Side-chain replacements in a nanobody against an HNH endonuclease

A helical phenylalanine stands out on the surface of this target, an HNH endonuclease, offering its ring amid methionines, a tyrosine and several lysines. Nothing here has been assayed: the structures and all effects on binding are a model's predictions.

Target sequence: MTPKKKDRITSIKNSSKKKKLENPDLSGFFRLMLEELSTIRMSMTGKAIHFPTVCNVCHILPKRLYKSVATCRDNIVFLHESEHTVFDMYLDRMEFDKLETEFPFVWKYAVKKVLDMESRGMIKERGRLIIEIIDRYDRRKD

Starting nanobody: QVQLQESGGGLVQAGGSLRLSCAASGNTFSLDYMGWYRQAPGKEREFVAAILKDGSTNYADSVKGRFTISRDNAKNTVYLQMNSLKPEDTAVYYCASGAIRYWGQGTQVTVSS

Co-folded model of the target and the binder:
């Protein structure tokens, strides 16, 4: 698909090739995520995903606003498309109480990953979402 | 990266119990999520249970009340206590971490009627 791949490399699906691929751009990153999801075809909540698409690859910190982690696997959860729409809506509105009550397992995972990425210095952007997550959930200072 | 090693599978009579273990090593940031999945012959792999480092759990409806996931963070080991086993629970059980990024080799569980 990408112009850098050899046209006859349809057999590139060797084991461990994920680690040896060139640093992907965003479209290449989505391709890798769909390959991973196609192996299991299941959301983080255990719902079946029979036909994986980009609608199942959910960024915790939105890729448009948080470019520093847009291709970070730790910034990804796999959700059924019905879950993804609602999750993104609550996240866009920063309705953390609804994330906590309606996506308790997924949101706890997501918060932990955001705080881990922050502690490792990976998030360069200081948008409102990351600030509000840190303020509400980072209890390491207490 | 992350290595996962399952153990504890075997043959058991219906109504019996088994305890699976999964020992993990490697990047600790990838061990926040640990889970169990299973795959019966001719079927797709399905979610069984998952646990976060803080002890929060999630279970498939088909195993709720019968299976218990737990973890020992000091040993980086996750457990699946399987009680009241049914023939429908027969499958290869896989441990996963980093959500579904890393997988073990699987351990066979066979429940005879």
């Amino acid at each position: 698909m990408t112009p850098k791949k050899k046209d006859r490399i349809t057999s590139i699906k060797n084991s461990s090739k994920k680690k040896k691929l060139e640093n992907p751009d965003l479209s290449g990153f989505f391709r890798l995520m769909l390959e991973e999801l196609s192996t299991i075809r299941m959301s983080m909540t255990g719902k079946a995903i029979h036909f994986p698409t980009v609608c199942n690859v959910c960024h915790i910190l939105p890729k448009r606003l948080y470019k520093s982690v847009a291709t970070c696997r730790d910034n990804i959860v796999f959700l059924h498309e019905s879950e993804h729409t609602v999750f993104d809506m609550y996240l866009d509105r920063m309705e953390f109480d609804k994330l906590e009550t309606e996506f308790p397992f997924v949101w706890k995972y997501a918060v932990k990953k955001v705080l881990d990425m922050e502690s490792r210095g990976m998030i360069k952007e200081r948008g409102r979402l990351i600030i509000e997550i840190i303020d509400r959930y980072d209890r390491r200072k207490d | 990266q992350v290595q996962l090693q399952e153990s504890g599978g075997g043959l058991v009579q219906a109504g019996g119990s088994l305890r699976l273990s999964c020992a993990a090593s490697g990047n600790t940031f990838s061990l926040d999520y640990m889970g169990w999945y299973r795959q019966a012959p001719g079927k797709e792999r399905e979610f069984v249970a998952a646990i976060l480092k803080d002890g929060s759990t999630n279970y498939a409806d088909s195993v709720k009340g019968r299976f218990t996931i737990s973890r020992d963070n000091a040993k980086n080991t996750v457990y699946l206590q399987m009680n009241s086993l049914k023939p429908e629970d027969t499958a290869v059980y896989y441990c996963a971490s980093g959500a579904i990024r890393y997988w073990g080799q699987g351990t066979q569980v066979t429940v005879s009627s």

Numbering runs sequentially along each chain, not by an antibody scheme. The phenylalanine is target Phe105, met by binder Tyr33 from CDR1 and Ala50, Leu52 and Asn58 from CDR2. CDR1 also faces target Lys112, Lys113, Asp116 and Arg120, while CDR3 and the framework cover the area around target Ile40. The starting nanobody is the first running best.

1. It is through Phe29Asn/Tyr33Arg that the binder is modified, and its predicted affinity falls sharply. Binder Phe29 originally lies against target Asp116 and Arg120, and binder Tyr33 against target Met44, Phe105 and Tyr109. The mutant cannot be placed reliably on the target. Trading aromatic rings for polar groups plausibly spoils this packing, but neither replacement can be blamed alone, and both are dropped.

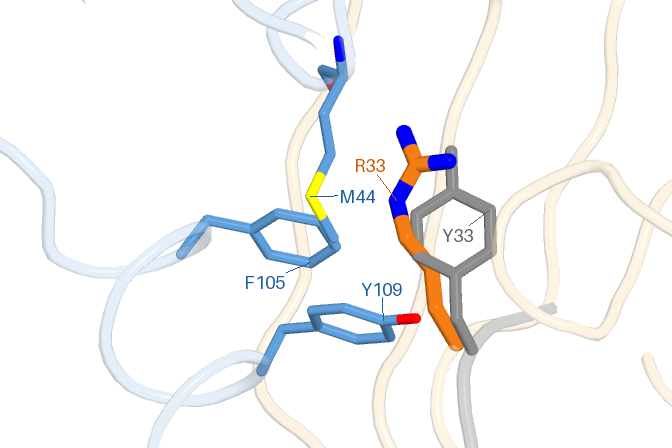
Tyr33Arg is overlaid on the earlier pose, with the old side chain gray, the new one orange, and target Met44, Phe105 and Tyr109 blue. These views use one predicted model apiece and draw its polar contacts as dashes; the text goes by what most predictions agree on, which may be fewer bonds.

2. For this binder, Tyr33Phe hinders predicted binding. Without its hydroxyl, the ring still meets target Met44 and Phe105 but loses Tyr109, and neighbouring binder Asp32 stops resting against target Lys113. The hydroxyl seems to help seat CDR1, so tyrosine stays.

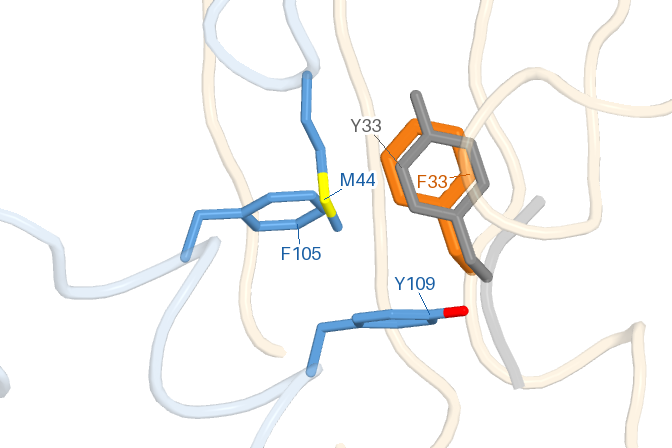
Tyr33Phe is shown with target Met44, Phe105 and Tyr109.

3. Introduce Ile100Tyr and what you get is a steep decline in computed binding. Binder Ile100 makes hydrophobic contact with target Ile40 and Phe78, whereas the mutant has no dependable binding geometry. Perhaps the binder, as it stands, cannot accommodate the larger ring. The running best is unchanged.

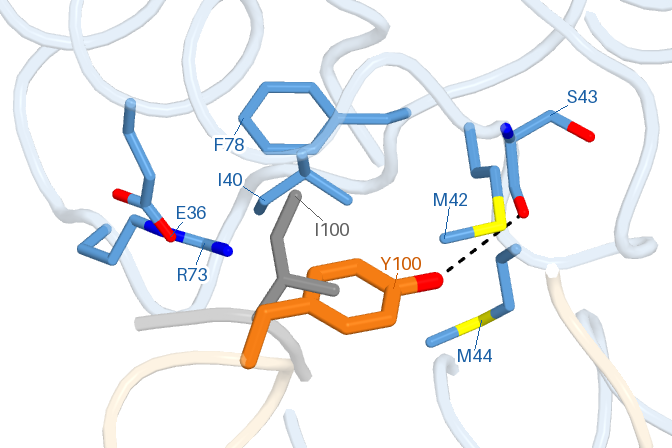
Ile100Tyr is shown with target residues including Glu36, Ile40, Met42 and Phe78.

4. With Thr28Ile/Leu31Thr, the binder's expected affinity for the target rises. Neither CDR1 position touches the target consistently, before or after, so the contacts do not explain the gain. Both replacements enter the running best.

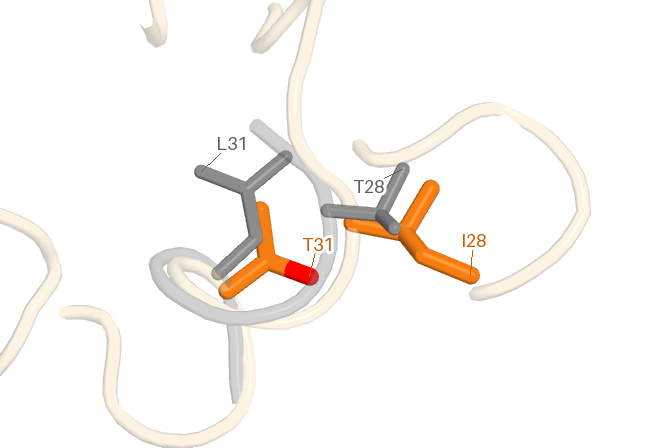
Thr28Ile/Leu31Thr is shown with no target residue near enough to draw.

5. Phe29Ile/Ala50Met greatly hinders binding in the model. Binder Ile29 loses the phenylalanine's contacts with target Asp116 and Arg120, along with the backbone hydrogen bond to Lys113. Binder Met50 keeps target Phe105 and reaches Met44, but the nanobody shifts, and its Asp32 loses the salt bridge to target Lys112. Either the missing ring or the added bulk could drive that shift. Neither replacement is kept.

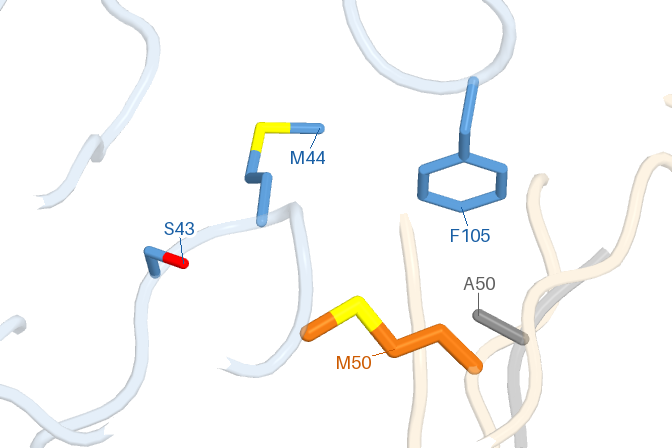
Ala50Met is shown with target Ser43, Met44 and Phe105.

6. Introduce Phe29Met/Ile51Val and predicted binding declines. Binder Met29 retains the backbone hydrogen bond to target Lys113 but no longer lies against Asp116 and Arg120. Binder position 51 only grazes target Phe105 with either side chain, making position 29 the likelier cause. The pair is discarded.

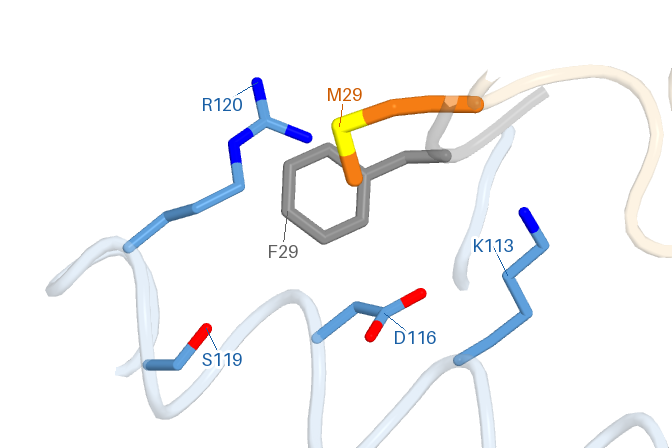
Phe29Met is shown with target Lys113, Asp116, Ser119 and Arg120.

7. The binder is modified through Asp32His, and its computed affinity falls steeply. Binder Asp32 forms salt bridges with target Lys112 and Lys113, despite the like charge of target Asp116 nearby. Histidine, larger and mostly neutral, yields no trustworthy complex, probably because it cannot replace that attraction. Aspartate stays.

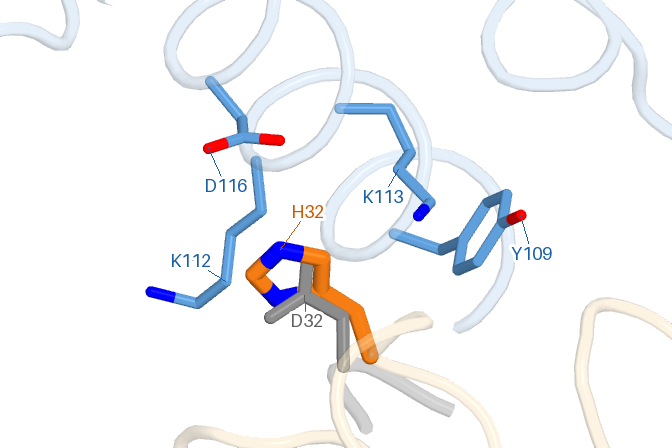
Asp32His is shown with target Tyr109, Lys112, Lys113 and Asp116.

8. For this binder, Asp32Ala/Ile100Pro is predicted to hinder binding. Binder Ala32 merely brushes the target lysines, with no salt bridges. Binder Ile100 touches target Glu36, Leu37, Ile40 and Phe78 in the running best, and proline retains only Ile40. Either loss could matter, and the mutant is set aside.

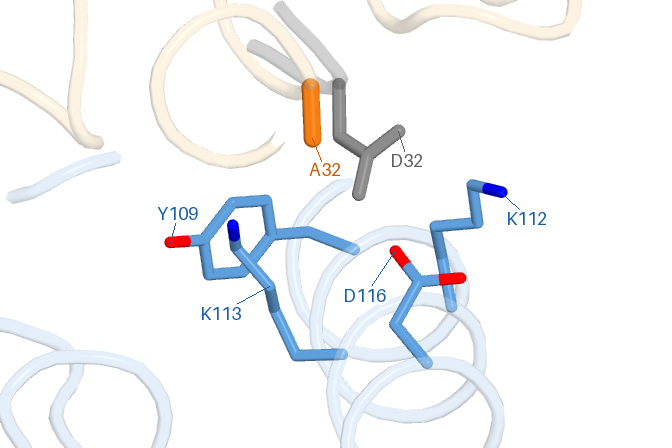
Asp32Ala is shown with target Tyr109, Lys112, Lys113 and Asp116.

9. Introduce Ala99Pro and what you get is a large improvement in modelled binding. Binder Ala99 hardly reaches target Arg73 and Tyr109, while proline settles against Tyr109, although binder Trp103 loses touch with target Ile40. Proline adds nonpolar surface and restricts the backbone, so it may hold CDR3 in a shape suited to the site. Pro99 joins the running best.

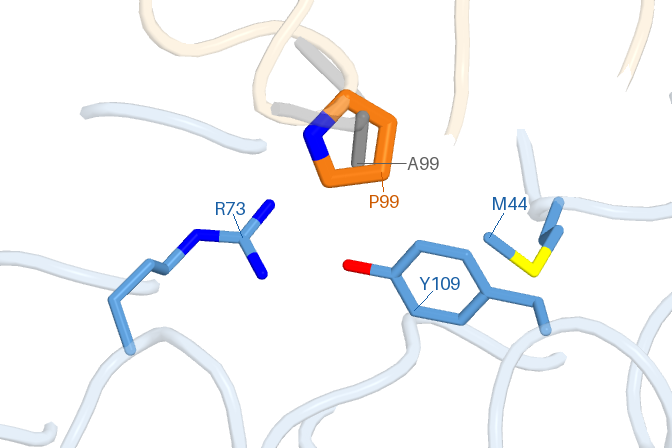
Ala99Pro is shown with target Met44, Arg73 and Tyr109.

10. It is through Phe29Asp/Ile100Tyr that the binder changes, and its predicted affinity rises. Binder Asp29 keeps the backbone hydrogen bond to target Lys113 and exchanges ring packing for a salt bridge with Arg120. Binder Tyr100 lies against target Glu36, Leu37, Ile40 and Phe78, hydrogen-bonds to the backbone of Met42, and uses its own backbone to bond to Glu36. The contrast with mutant 3 suggests that context matters, perhaps through binder Pro99, though the gain cannot be assigned to either replacement. Both are carried forward.

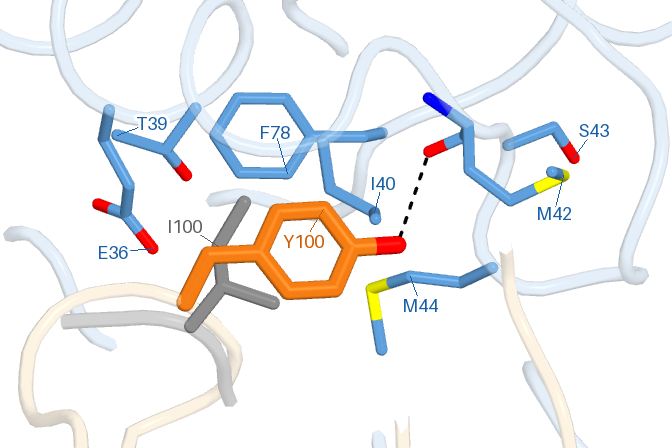
Ile100Tyr is shown with target residues including Glu36, Ile40, Met42 and Phe78.

11. Ile51Val is essentially binding-neutral in the model. Both side chains only skim target Phe105, and a new hydrogen bond from binder Tyr100 to the backbone of target Ser43 brings no clear benefit. This supports Phe29Met as the cause of the decline in mutant 6, albeit in a different background. The running best keeps Ile51.

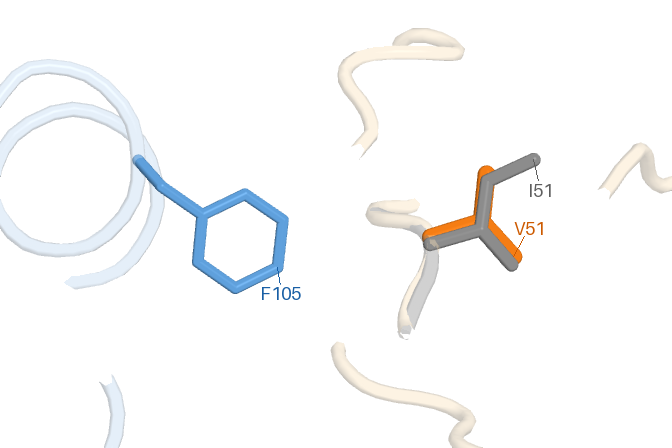
Ile51Val is shown with target Phe105.

12. Introduce Pro99Asn and you get a decline in expected binding. Binder Pro99 now rests against target Met44 and Arg73. Asparagine keeps Met44 and makes backbone-mediated hydrogen bonds with target Arg73 and Ile76, but binder Tyr100 loses its bond to target Glu36. The new polar contacts apparently do not repay the loss of proline's constraint, and Pro99 remains.

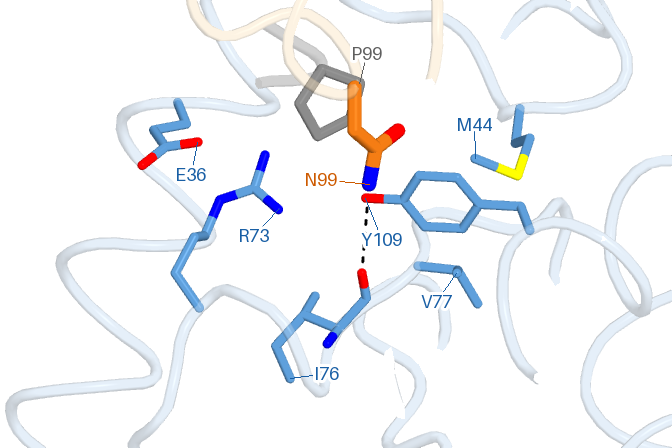
Pro99Asn is shown with target residues including Glu36, Met44, Arg73 and Ile76.

13. Modified through Pro99Tyr/Tyr100Leu, the binder loses predicted affinity. Binder Tyr99 reaches further than proline, touching target Met44, Val77, Phe78 and Tyr109 and adding hydrogen bonds. Binder Leu100, however, keeps only target Ile40 and Phe78, giving up Leu37 and the bonds to Glu36 and Met42. A looser loop or these lost contacts could be responsible, and neither replacement is retained.

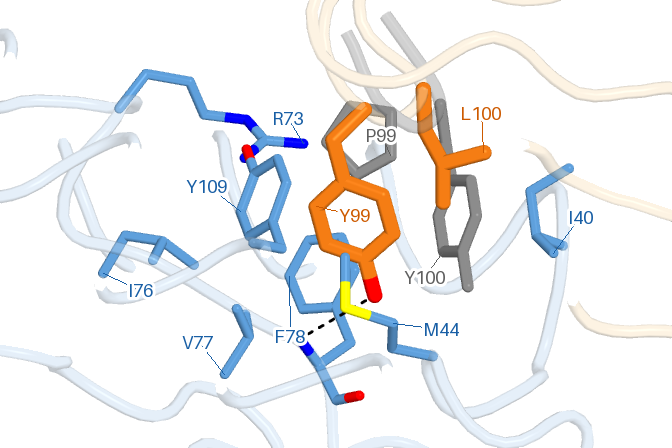
Pro99Tyr/Tyr100Leu is shown with target residues including Ile40, Met44, Phe78 and Tyr109.

14. For this binder, Pro99Asp/Tyr100Thr hinders computed binding. Binder Asp99 gains a salt bridge with target Arg73. Binder Thr100 hydrogen-bonds to target Glu36 and touches Ile40, but misses Leu37, Met42 and Phe78. The charge pair seems insufficient to offset removing the proline and the aromatic ring together, and the running best stands.

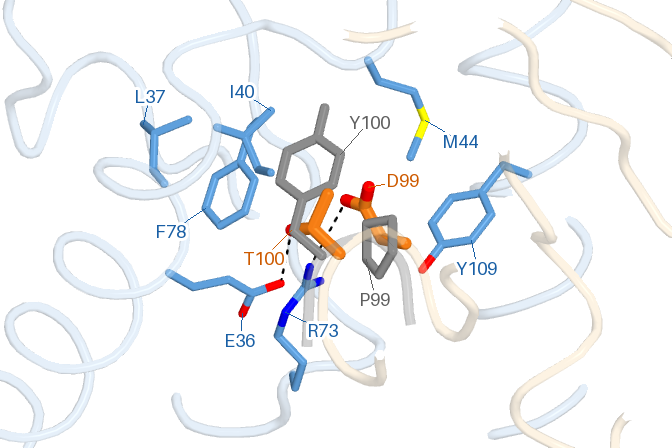
Pro99Asp/Tyr100Thr is shown with target residues including Glu36, Ile40, Arg73 and Phe78.

15. Introduce Asp29Ser/Pro99Asn and predicted binding declines sharply. Binder Ser29 loses the salt bridge to target Arg120 and the hydrogen bond to Lys113. Binder Asn99 bonds through its backbone to target Arg73, while binder Tyr100 lets go of target Glu36 and binder Glu44 of target Arg41. The drop exceeds that of Pro99Asn alone, suggesting that Asp29 contributes. Both replacements are rejected.

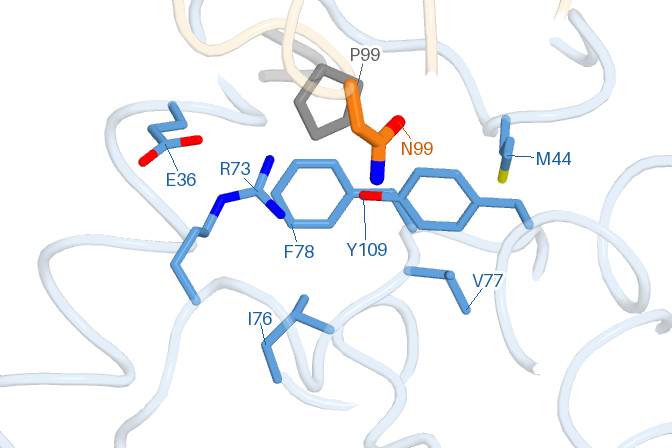
Pro99Asn is shown with target residues including Glu36, Met44, Arg73 and Phe78.

16. The binder is modified through Asn58Gln, and its modelled affinity holds about steady. The longer amide still touches target Phe105, and its hydrogen bond moves from the backbone of target Thr45 to that of Met44 as it leans on Thr45. This looks like an even exchange, and binder Asn58 stays.

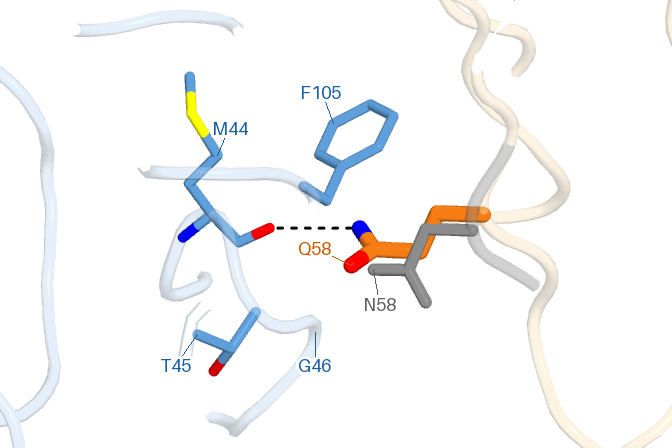
Asn58Gln is shown with target Met44, Thr45, Gly46 and Phe105.

17. Asp32Lys severely hinders predicted binding. A positive charge replaces the aspartate that pairs with target Lys112 and Lys113, and no convincing bound arrangement emerges. Lost attraction, compounded here by repulsion, is the likely reason. Binder Asp32 is retained.

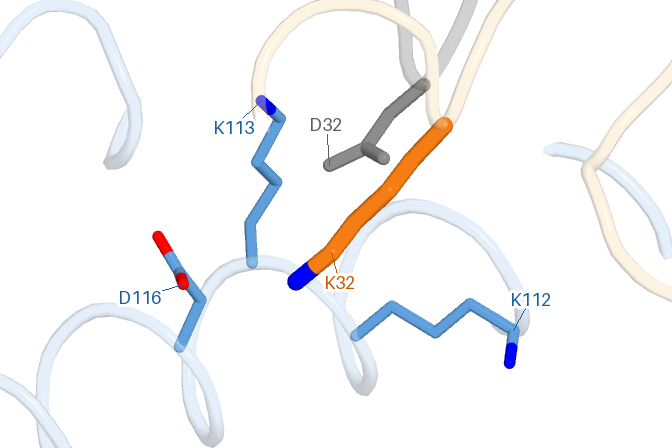
Asp32Lys is shown with target Lys112, Lys113 and Asp116.

The overall best is mutant 10, which carries Thr28Ile/Phe29Asp/Leu31Thr/Ala99Pro/Ile100Tyr. It is predicted to bind far better than the start, with a confidently modelled interface.

Final nanobody: QVQLQESGGGLVQAGGSLRLSCAASGNIDSTDYMGWYRQAPGKEREFVAAILKDGSTNYADSVKGRFTISRDNAKNTVYLQMNSLKPEDTAVYYCASGPYRYWGQGTQVTVSS

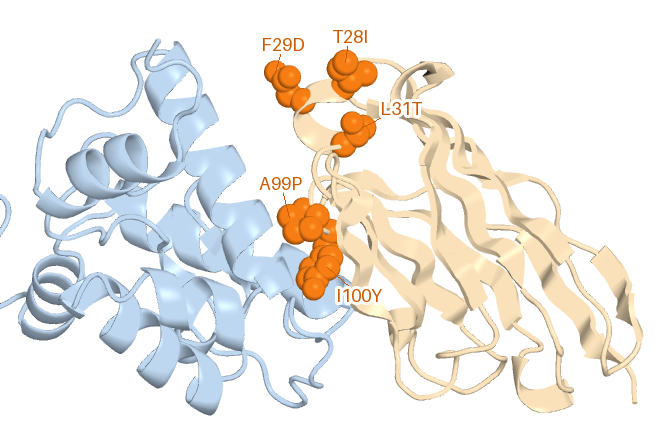
The whole final complex is shown with the target pale blue, the binder pale orange, and side chains that differ from the start as orange spheres.

What does this target want? Along its basic helix, the predictions favor acidic CDR1 residues: binder Asp32 against target Lys112 and Lys113, and binder Asp29 against target Arg120. Around target Phe105 and Tyr109 they favor binder Tyr33, hydroxyl included, supported by Ala50, Leu52 and an amide at position 58. Binder Ile28 and Thr31 are favored as a pair, for reasons the contacts leave open.

In CDR3, the predictions favor a rigid Pro99 followed by Tyr100, which in this context covers target Leu37, Ile40 and Phe78 and hydrogen-bonds at the edges of that patch. They argue against removing or reversing the charge at binder position 32, losing touch with target Arg120 at position 29, and giving up Pro99 merely to add hydrogen bonds or a salt bridge.